Mutating a minibinder against the protease ATP23

The starting design is an 89-residue minibinder that lays two helices and a C-terminal tail against its target, the mitochondrial inner membrane protease ATP23 from Chytridiomycetes. All structures and binding outcomes here are computed predictions, not laboratory measurements.

Target sequence: MTSKLSEKELKAFTEFSSAAEEFEKQALKCEKIKTKLIHTSPIVKFLLSEIALLGTTFNVDNIKCLPCDETRSGGFAPKYGIVLCQNQILEKSQLEDTLSHELVHLYDHATADVNWNNIRHLACSEIRAVALSGECKFNRELKRGYFGIAKHFQECVRRRAIMGVMQGSGKTQKEAEVAVRSVWQDCFNDTSPFDEIF

Starting design: NVLDEFEAEVKDLLKNIDKEDDDEYQKRLKKLLKRFKVVIKAINEDEDYDDDFIKKLVRIFKLFKKVYNKYKDSRMLRSLERIFIFSSQ

A model of the two together, with the target as the first chain:
């Protein structure tokens, strides 16, 4: 007596297999790019070396590739480490910007005793992470559709820091704007560990 | 038989789901995923199977989907969301 999988069962198993393979493919791609950045990216290498000099327990094994929701590219948790969102990777330069952004948060955590529940402390680290990563380079802003002329860099940093504060605190845009403004002068001009990058 | 070996491995992975962070656990799971795909492709191309084999295969494969989906769901950042300060895209 001959038998087949039903069309419904075959479809379900095939869709499952395809989704599982895509998940594993994204993980592999993220790990490959992460490894390349750690060994070849000047900004990533510099931040890792500066963090290492602080004598923390952090190491590159604490940088994980995981899927995230659609609004995030990565994250930092003081007690967990860094996540790179494997389902959001378009190219190496985006992951480089994300990784360097999170490494600035880690540096701030290690050097400045940041209270991550304090919106002003969070705002300071967001300003620094956005400014010191590559995410506000002119080419990046053109790809986002921002064609502003004067002070495009500061406008990008302010805008993206506000978004980061909203996501990290759960506060409103107005509350995030107030916090960013209140710490802007000190934090935007603090380029440590870099000598000058602006 | 081949299905019995597959079933035993799936049941052991389910029993040891708390070790899902281990490299060896993940290697075993990915190996089963590859075998899953190979079997489904072969079944799709061949029409002559015993009814009991097909019923057993469906049961085992549903169990494997359950194990793999538990593993995958534990890897979603949403399940870890409360501990992260996030970067926007």
């Amino acid at each position: 007596m001959t038998s087949k999988l039903s069309e419904k069962e075959l479809k379900a198993f095939t869709e499952f297999s395809s989704a599982a393979e895509e998940f594993e493919k994204q993980a592999l791609k993220c790990e490959k790019i992460k490894t390349k950045l750690i060994h070849t990216s000047p900004i990533v290498k510099f931040l890792l070396s500066e963090i290492a000099l602080l004598g923390t327990t952090f190491n590159v094994d604490n940088i994980k590739c995981l899927p995230c929701d659609e609004t995030r590219s990565g994250g930092f948790a003081p007690k967990y480490g860094i996540v790179l969102c494997q389902n959001q990777i378009l190219e190496k330069s985006q992951l480089e910007d994300t990784l360097s952004h999170e490494l600035v948060h880690l540096y701030d955590h290690a050097t400045a005793d940041v209270n991550w529940n304090n919106i002003r402390h969070l705002a300071c680290s967001e300003i620094r992470a956005v400014a010191l990563s590559g995410e506000c380079k002119f080419n990046r802003e053109l790809k986002r559709g921002y064609f502003g002329i004067a002070k495009h860099f500061q406008e990008c940093v302010r805008r993206r820091a506000i978004m980061g504060v909203m996501q990290g605190s759960g506060k409103t845009q107005k509350e995030a704007e107030v916090a960013v403004r209140s710490v802007w002068q000190d934090c935007f001009n603090d380029t440590s560990p870099f000598d000058e990058i602006f | 038989n081949v299905l019995d070996e597959f079933e035993a491995e799936v049941k052991d992975l389910l029993k040891n789901i708390d070790k899902e962070d281990d490299d060896e656990y993940q290697k075993r799971l990915k190996k089963l995923l590859k075998r899953f795909k190979v079997v489904i492709k072969a079944i799709n191309e061949d029409e002559d199977y015993d009814d009991d084999f097909i019923k057993k295969l469906v049961r085992i494969f549903k169990l494997f989907k359950k194990v793999y989906n538990k593993y995958k769901d534990s890897r979603m950042l949403r399940s870890l969301e409360r501990i992260f300060i996030f970067s926007s895209q």

Target residues are always marked as such, and all others belong to the binder. Helices 2 and 3 surround target F13 and F16 with side chains including F36, I40, F61, K65 and Y68. Farther along helix 3, E81 forms a salt bridge with target R72. In the tail, I85 and S87 pair their backbones with target S73, G74 and F76. This design is the current lead until a variant improves on it.

Trial 1. Does L80->V sacrifice binding strength?

Prediction: No, strength is preserved. In helix 3, L80 only grazes target Y80, and the shorter valine makes no lasting contact, so there is probably little to lose. The mutation is not kept.

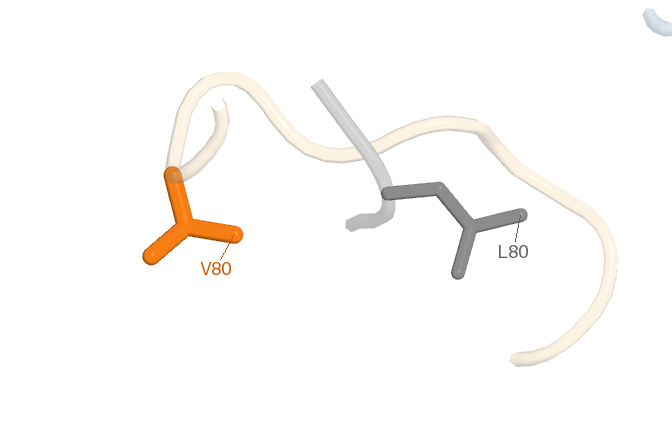
L80->V, with the old side chain in gray overlaid on the new in orange; target residues, blue in other close-ups, are too distant to draw. The close-ups each come from a single predicted structure, whose polar contacts are dashed; some don't hold up in repeat predictions, and the text doesn't count them.

Trial 2. Could F61->Y, N69->L and E81->R weaken the interaction with the target?

Prediction: Yes, they likely weaken it greatly. All three lie in helix 3. Y61 keeps target F13 and adds target A12 and F16, while L69 loses a faint touch on target F16. R81 gives up the salt bridge to target R72, whose positive charge may now repel it, though the mutations cannot be judged separately.

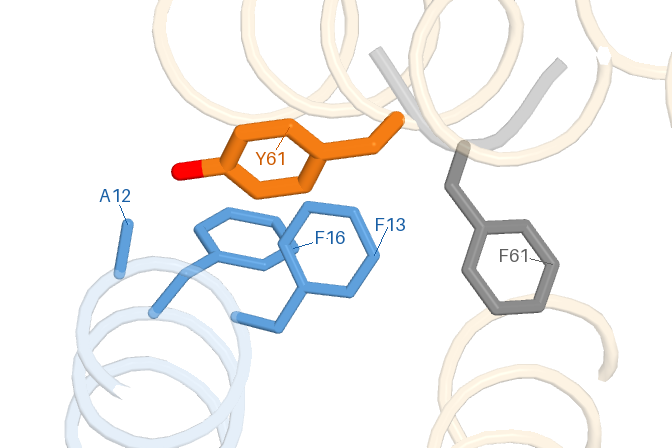
F61->Y beside target A12, F13 and F16.

Trial 3. Claim: the variant with E47->D, I85->G and S87->F is a better binder than the current lead. Agree or disagree?

Prediction: Disagree; it's about equal, and the lead stands. The shorter loop residue D47 loses the salt bridge to target K4. G85 gives up packing against target W116 and L122 and backbone pairing with target F76. However, F84 takes over that packing and F87 meets target M163, G164 and Q167, which may compensate.

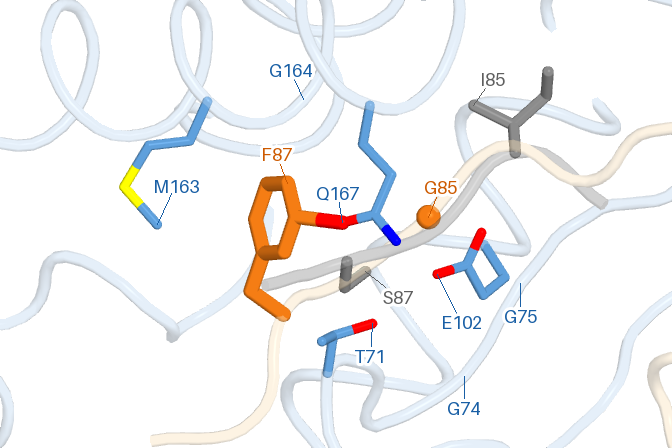
S87->F and I85->G, overlaid in the new pose near target G74, G75, E102, M163 and Q167.

Trial 4. In which direction do K37->D, L80->M and E81->I push binding?

Prediction: Sharply downward. In the lead, K37 of helix 2 pairs with target E21, E81 pairs with target R72, and L80 is peripheral. The variant cannot be placed reliably, so its contacts are unknown. Reversing one charge and removing another plausibly costs both salt bridges.

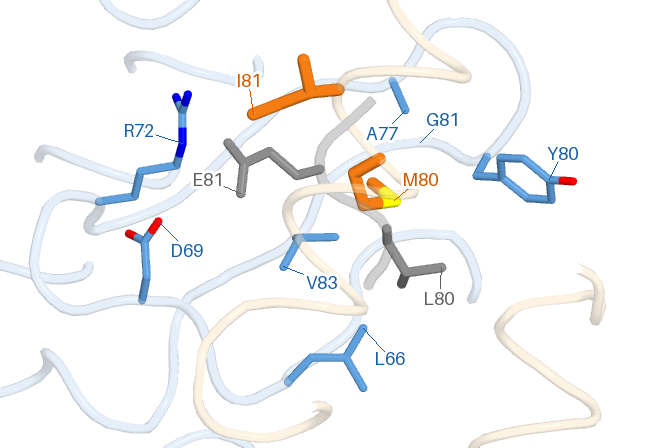
E81->I and L80->M near target D69, R72 and Y80.

Trial 5. Does L57->M sacrifice binding strength?

Prediction: Yes, strength is sacrificed. Leucine and methionine alike just brush target L5 from helix 3, so local contacts do not explain the drop. Elsewhere, N44 parts from target L10 and E47 from target K4.

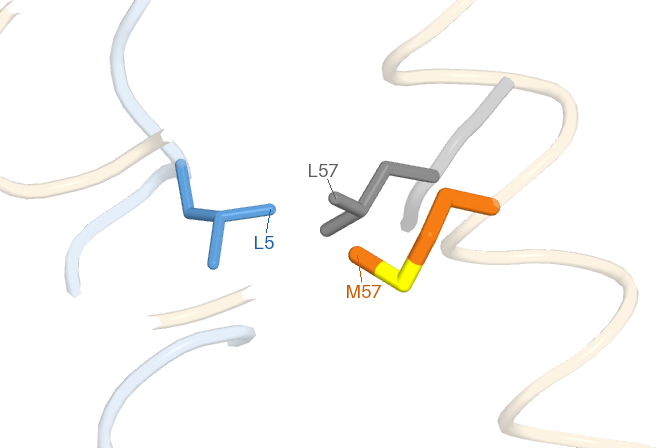
L57->M beside target L5.

Trial 6. Could S87->Y weaken the interaction with the target?

Prediction: Yes, it likely weakens it severely. Besides its backbone pairing, S87 rests against target H101 and hydrogen-bonds to target E102. With tyrosine, no dependable bound arrangement emerges. The ring may not fit the serine's site, but size alone is an incomplete explanation, since phenylalanine is tolerated alongside D47 and G85 in trial 3.

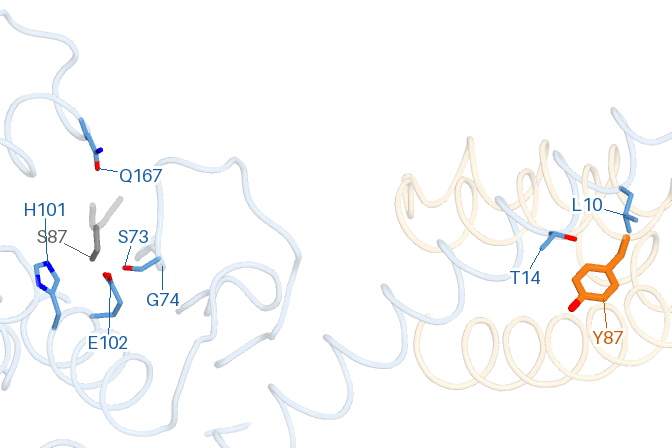
S87->Y laid onto the earlier pose, with target S73, G74, H101 and E102.

Trial 7. Claim: the variant with N44->Y, D51->V and K65->V binds better than the current lead. Agree or disagree?

Prediction: Disagree; it binds far worse. In the lead, N44 of helix 2 touches target L10, while in helix 3 D51 hydrogen-bonds to target S3 and K65 lies across target F13 and F16. The variant's placement is too uncertain to read. Valine offers neither aspartate's hydrogen bonding nor lysine's reach, which may contribute.

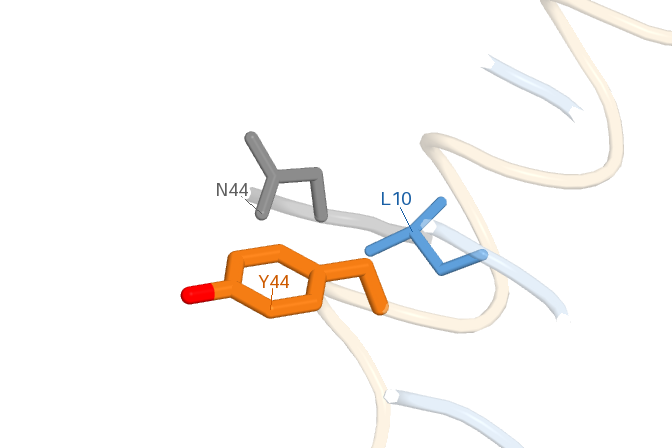
N44->Y beside target L10.

Trial 8. In which direction do Y68->R, R75->Q and F84->L push binding?

Prediction: Steeply downward. Y68 covers target F16 and A20 and hydrogen-bonds to target A20 and E24. R75 leans on target F23 and L66, and F84 nestles among target residues including F76, Y80 and V83. The new contacts cannot be trusted, but removing two well-packed rings is a plausible cause.

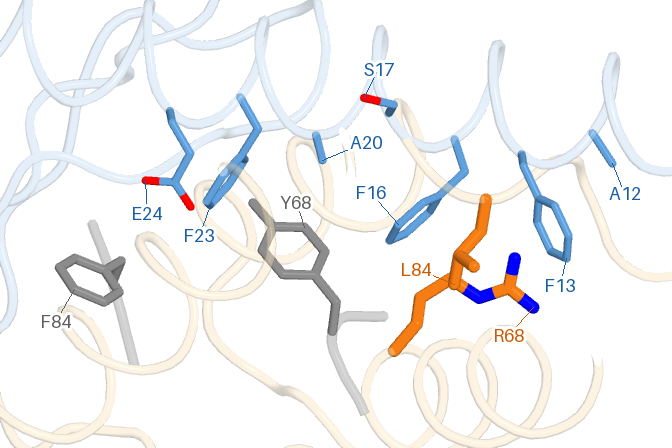
Y68->R and F84->L laid onto the earlier pose, with target F16, A20, F23 and E24.

Trial 9. Does I40->A sacrifice binding strength?

Prediction: Yes, strength is sacrificed. Alanine still reaches target F13 from helix 2, but nearby N44 loses target L10. A lone methyl group probably fills this hydrophobic patch less well than isoleucine does.

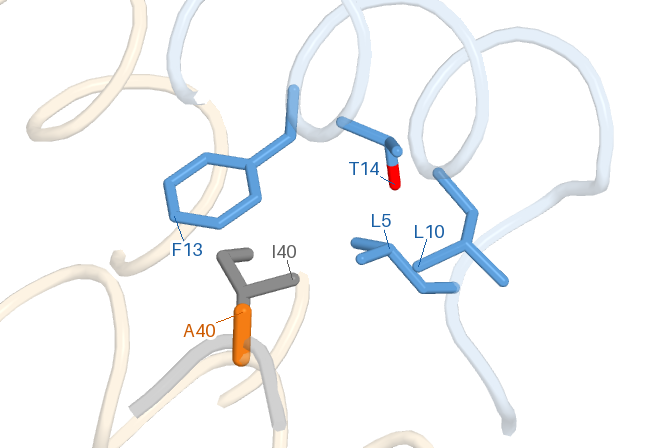
I40->A among target L5, L10, F13 and T14.

Trial 10. Could L33->A, Y68->W and I83->P weaken the interaction with the target?

Prediction: Yes, they likely weaken it. A33 in helix 2 no longer reaches target A20. W68 adds packing with target F23 but lacks the tyrosine's hydrogen bonds to target A20 and E24. In the tail, P83 only skims target A77, where isoleucine packs. Any of these losses could matter.

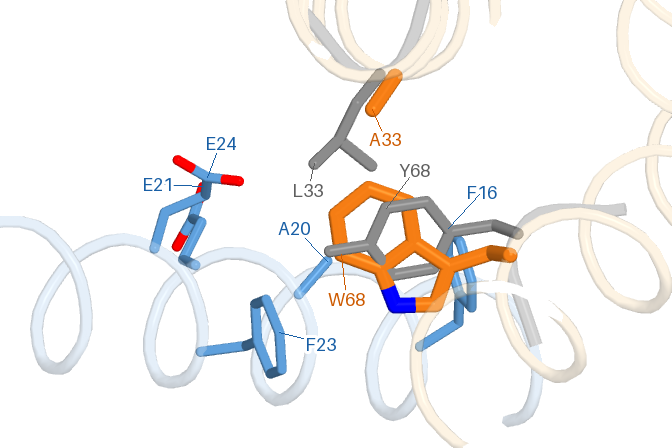
Y68->W and L33->A near target F16, A20, F23 and E24.

Trial 11. Claim: the variant with E47->D, E81->L and S87->P is a better binder than the current lead. Agree or disagree?

Prediction: Disagree; it binds worse. D47 retains the salt bridge to target K4, while L81 touches target R72 without a charge to pair with it. P87 loses the backbone pairing with target S73 and G74, I85 loses its pairing with target F76, and the binder shifts. Proline lacks a backbone NH, which may help unseat the tail.

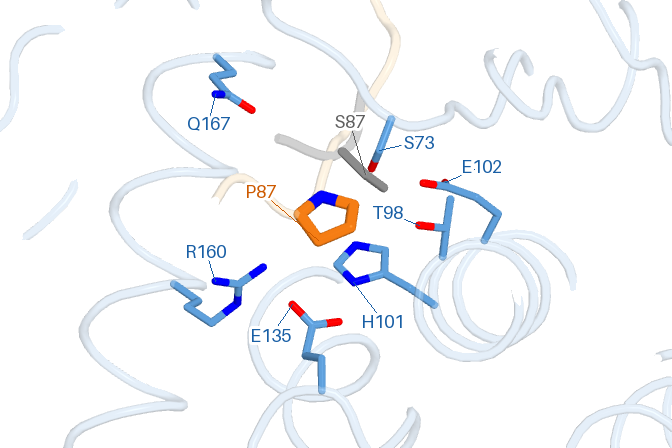
S87->P near target S73, H101, E102 and R160.

Trial 12. In which direction does S88->P push binding?

Prediction: Upward. S88 makes backbone hydrogen bonds with target S73, R160 and Q167. Proline keeps the bond to target R160 and adds nonpolar packing against target M163, and its ring may also steady the tail. Elsewhere, D21 gains a salt bridge to target K64 as E47 loses its own to target K4. This variant becomes the current lead.

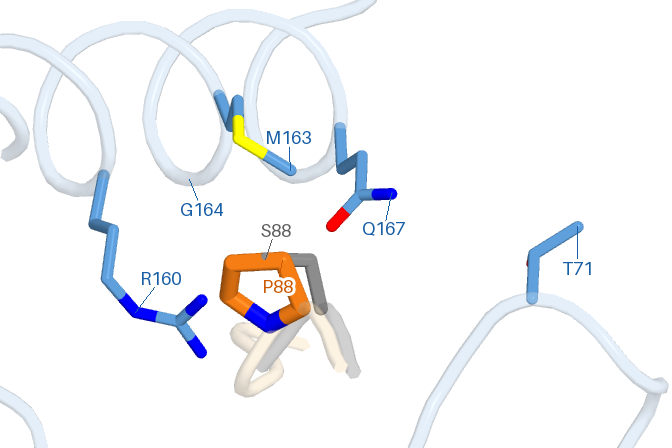
S88->P near target R160, M163 and Q167.

Trial 13. Do M76->Y, F86->K and Q89->N sacrifice binding strength?

Prediction: No, strength improves. In helix 3, Y76 keeps target P67 and C68 and extends to target D69. In the tail, position 86 moves from target R72 to target S169, and N89 drops the hydrogen bonds to target Q88 and R160. R82 newly engages target N62 and K64, and E81 meets target Y80. Broader contact from helix 3 may explain the gain, though no single mutation can be credited. All three join P88 in the current lead.

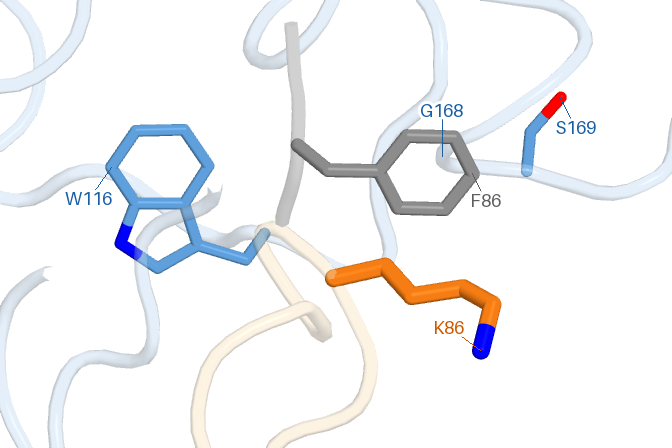
F86->K, overlaid in the new pose near target W116, G168 and S169.

Trial 14. Could R75->M, K86->R and P88->M weaken the interaction with the target?

Prediction: Yes, they likely weaken it. M75 retains the arginine's contacts with target F23, L66 and P67. P88 has no persistent contact in the current lead, whereas M88 reaches target R160, M163 and Q167. R86 leaves target S169 and brings its positive charge close to target R72. That repulsion, or the loss of proline's rigidity, may outweigh the added packing.

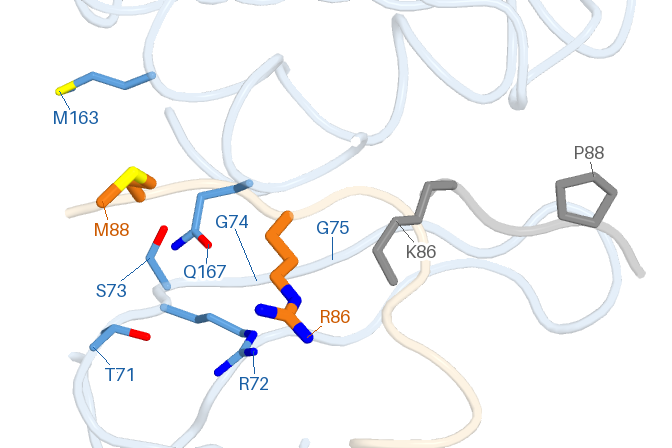
K86->R and P88->M, overlaid in the new pose near target R72, M163 and Q167.

Trial 15. Claim: the I54->T variant is a better binder than the current lead. Agree or disagree?

Prediction: Disagree; it binds far worse. I54 in helix 3 lightly touches target S3, K4 and L5. Threonine hydrogen-bonds to the backbone of target S3 and packs against target L5, but the binder shifts, separating L33 from target A20 and F36 from target F13. Isoleucine may help hold the helices in position in a way the smaller, polar residue cannot.

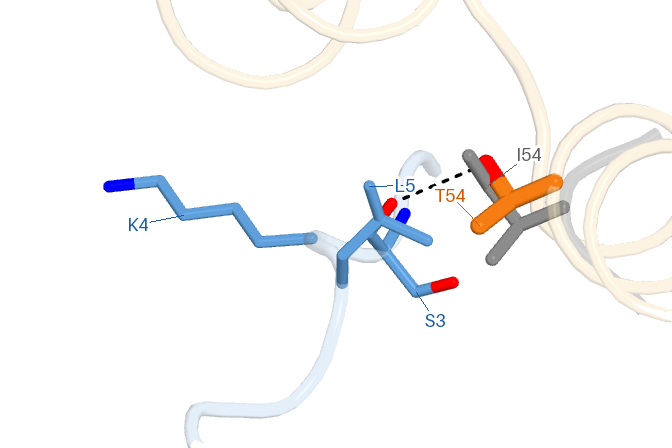
I54->T beside target S3, K4 and L5.

The best design overall comes from trial 13. It carries M76->Y, F86->K, S88->P and Q89->N, and is predicted to bind far better than the start, with a confidently modelled interface.

Final design: NVLDEFEAEVKDLLKNIDKEDDDEYQKRLKKLLKRFKVVIKAINEDEDYDDDFIKKLVRIFKLFKKVYNKYKDSRYLRSLERIFIKSPN

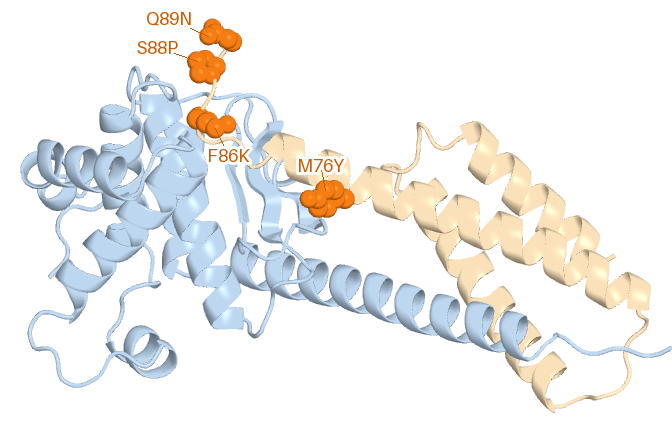
The final complex, with the target pale blue, the binder pale orange and side chains that differ from the start as orange spheres.

For this target, the predictions favor large nonpolar surfaces around target F13, F16 and A20, supplied by L33, F36, I40, F61, F64 and the stem of K65. They favor keeping isoleucine at 40 and 54 and leucine at 57, even where direct contact is light. Tyrosine at 68, a positive charge at 37 and glutamate at 81 also look worth keeping, although that evidence comes only from combined mutations.

Toward the tail, the predictions favor proline at 88, and Y76, K86 and N89 as a set. In that arrangement, R82 hydrogen-bonds to the target's backbone, and hydrophobic I85 sits against target W116 and L122. They disfavor tyrosine alone at 87 in the starting tail and, less certainly, proline at 87 or an arginine placed near target R72.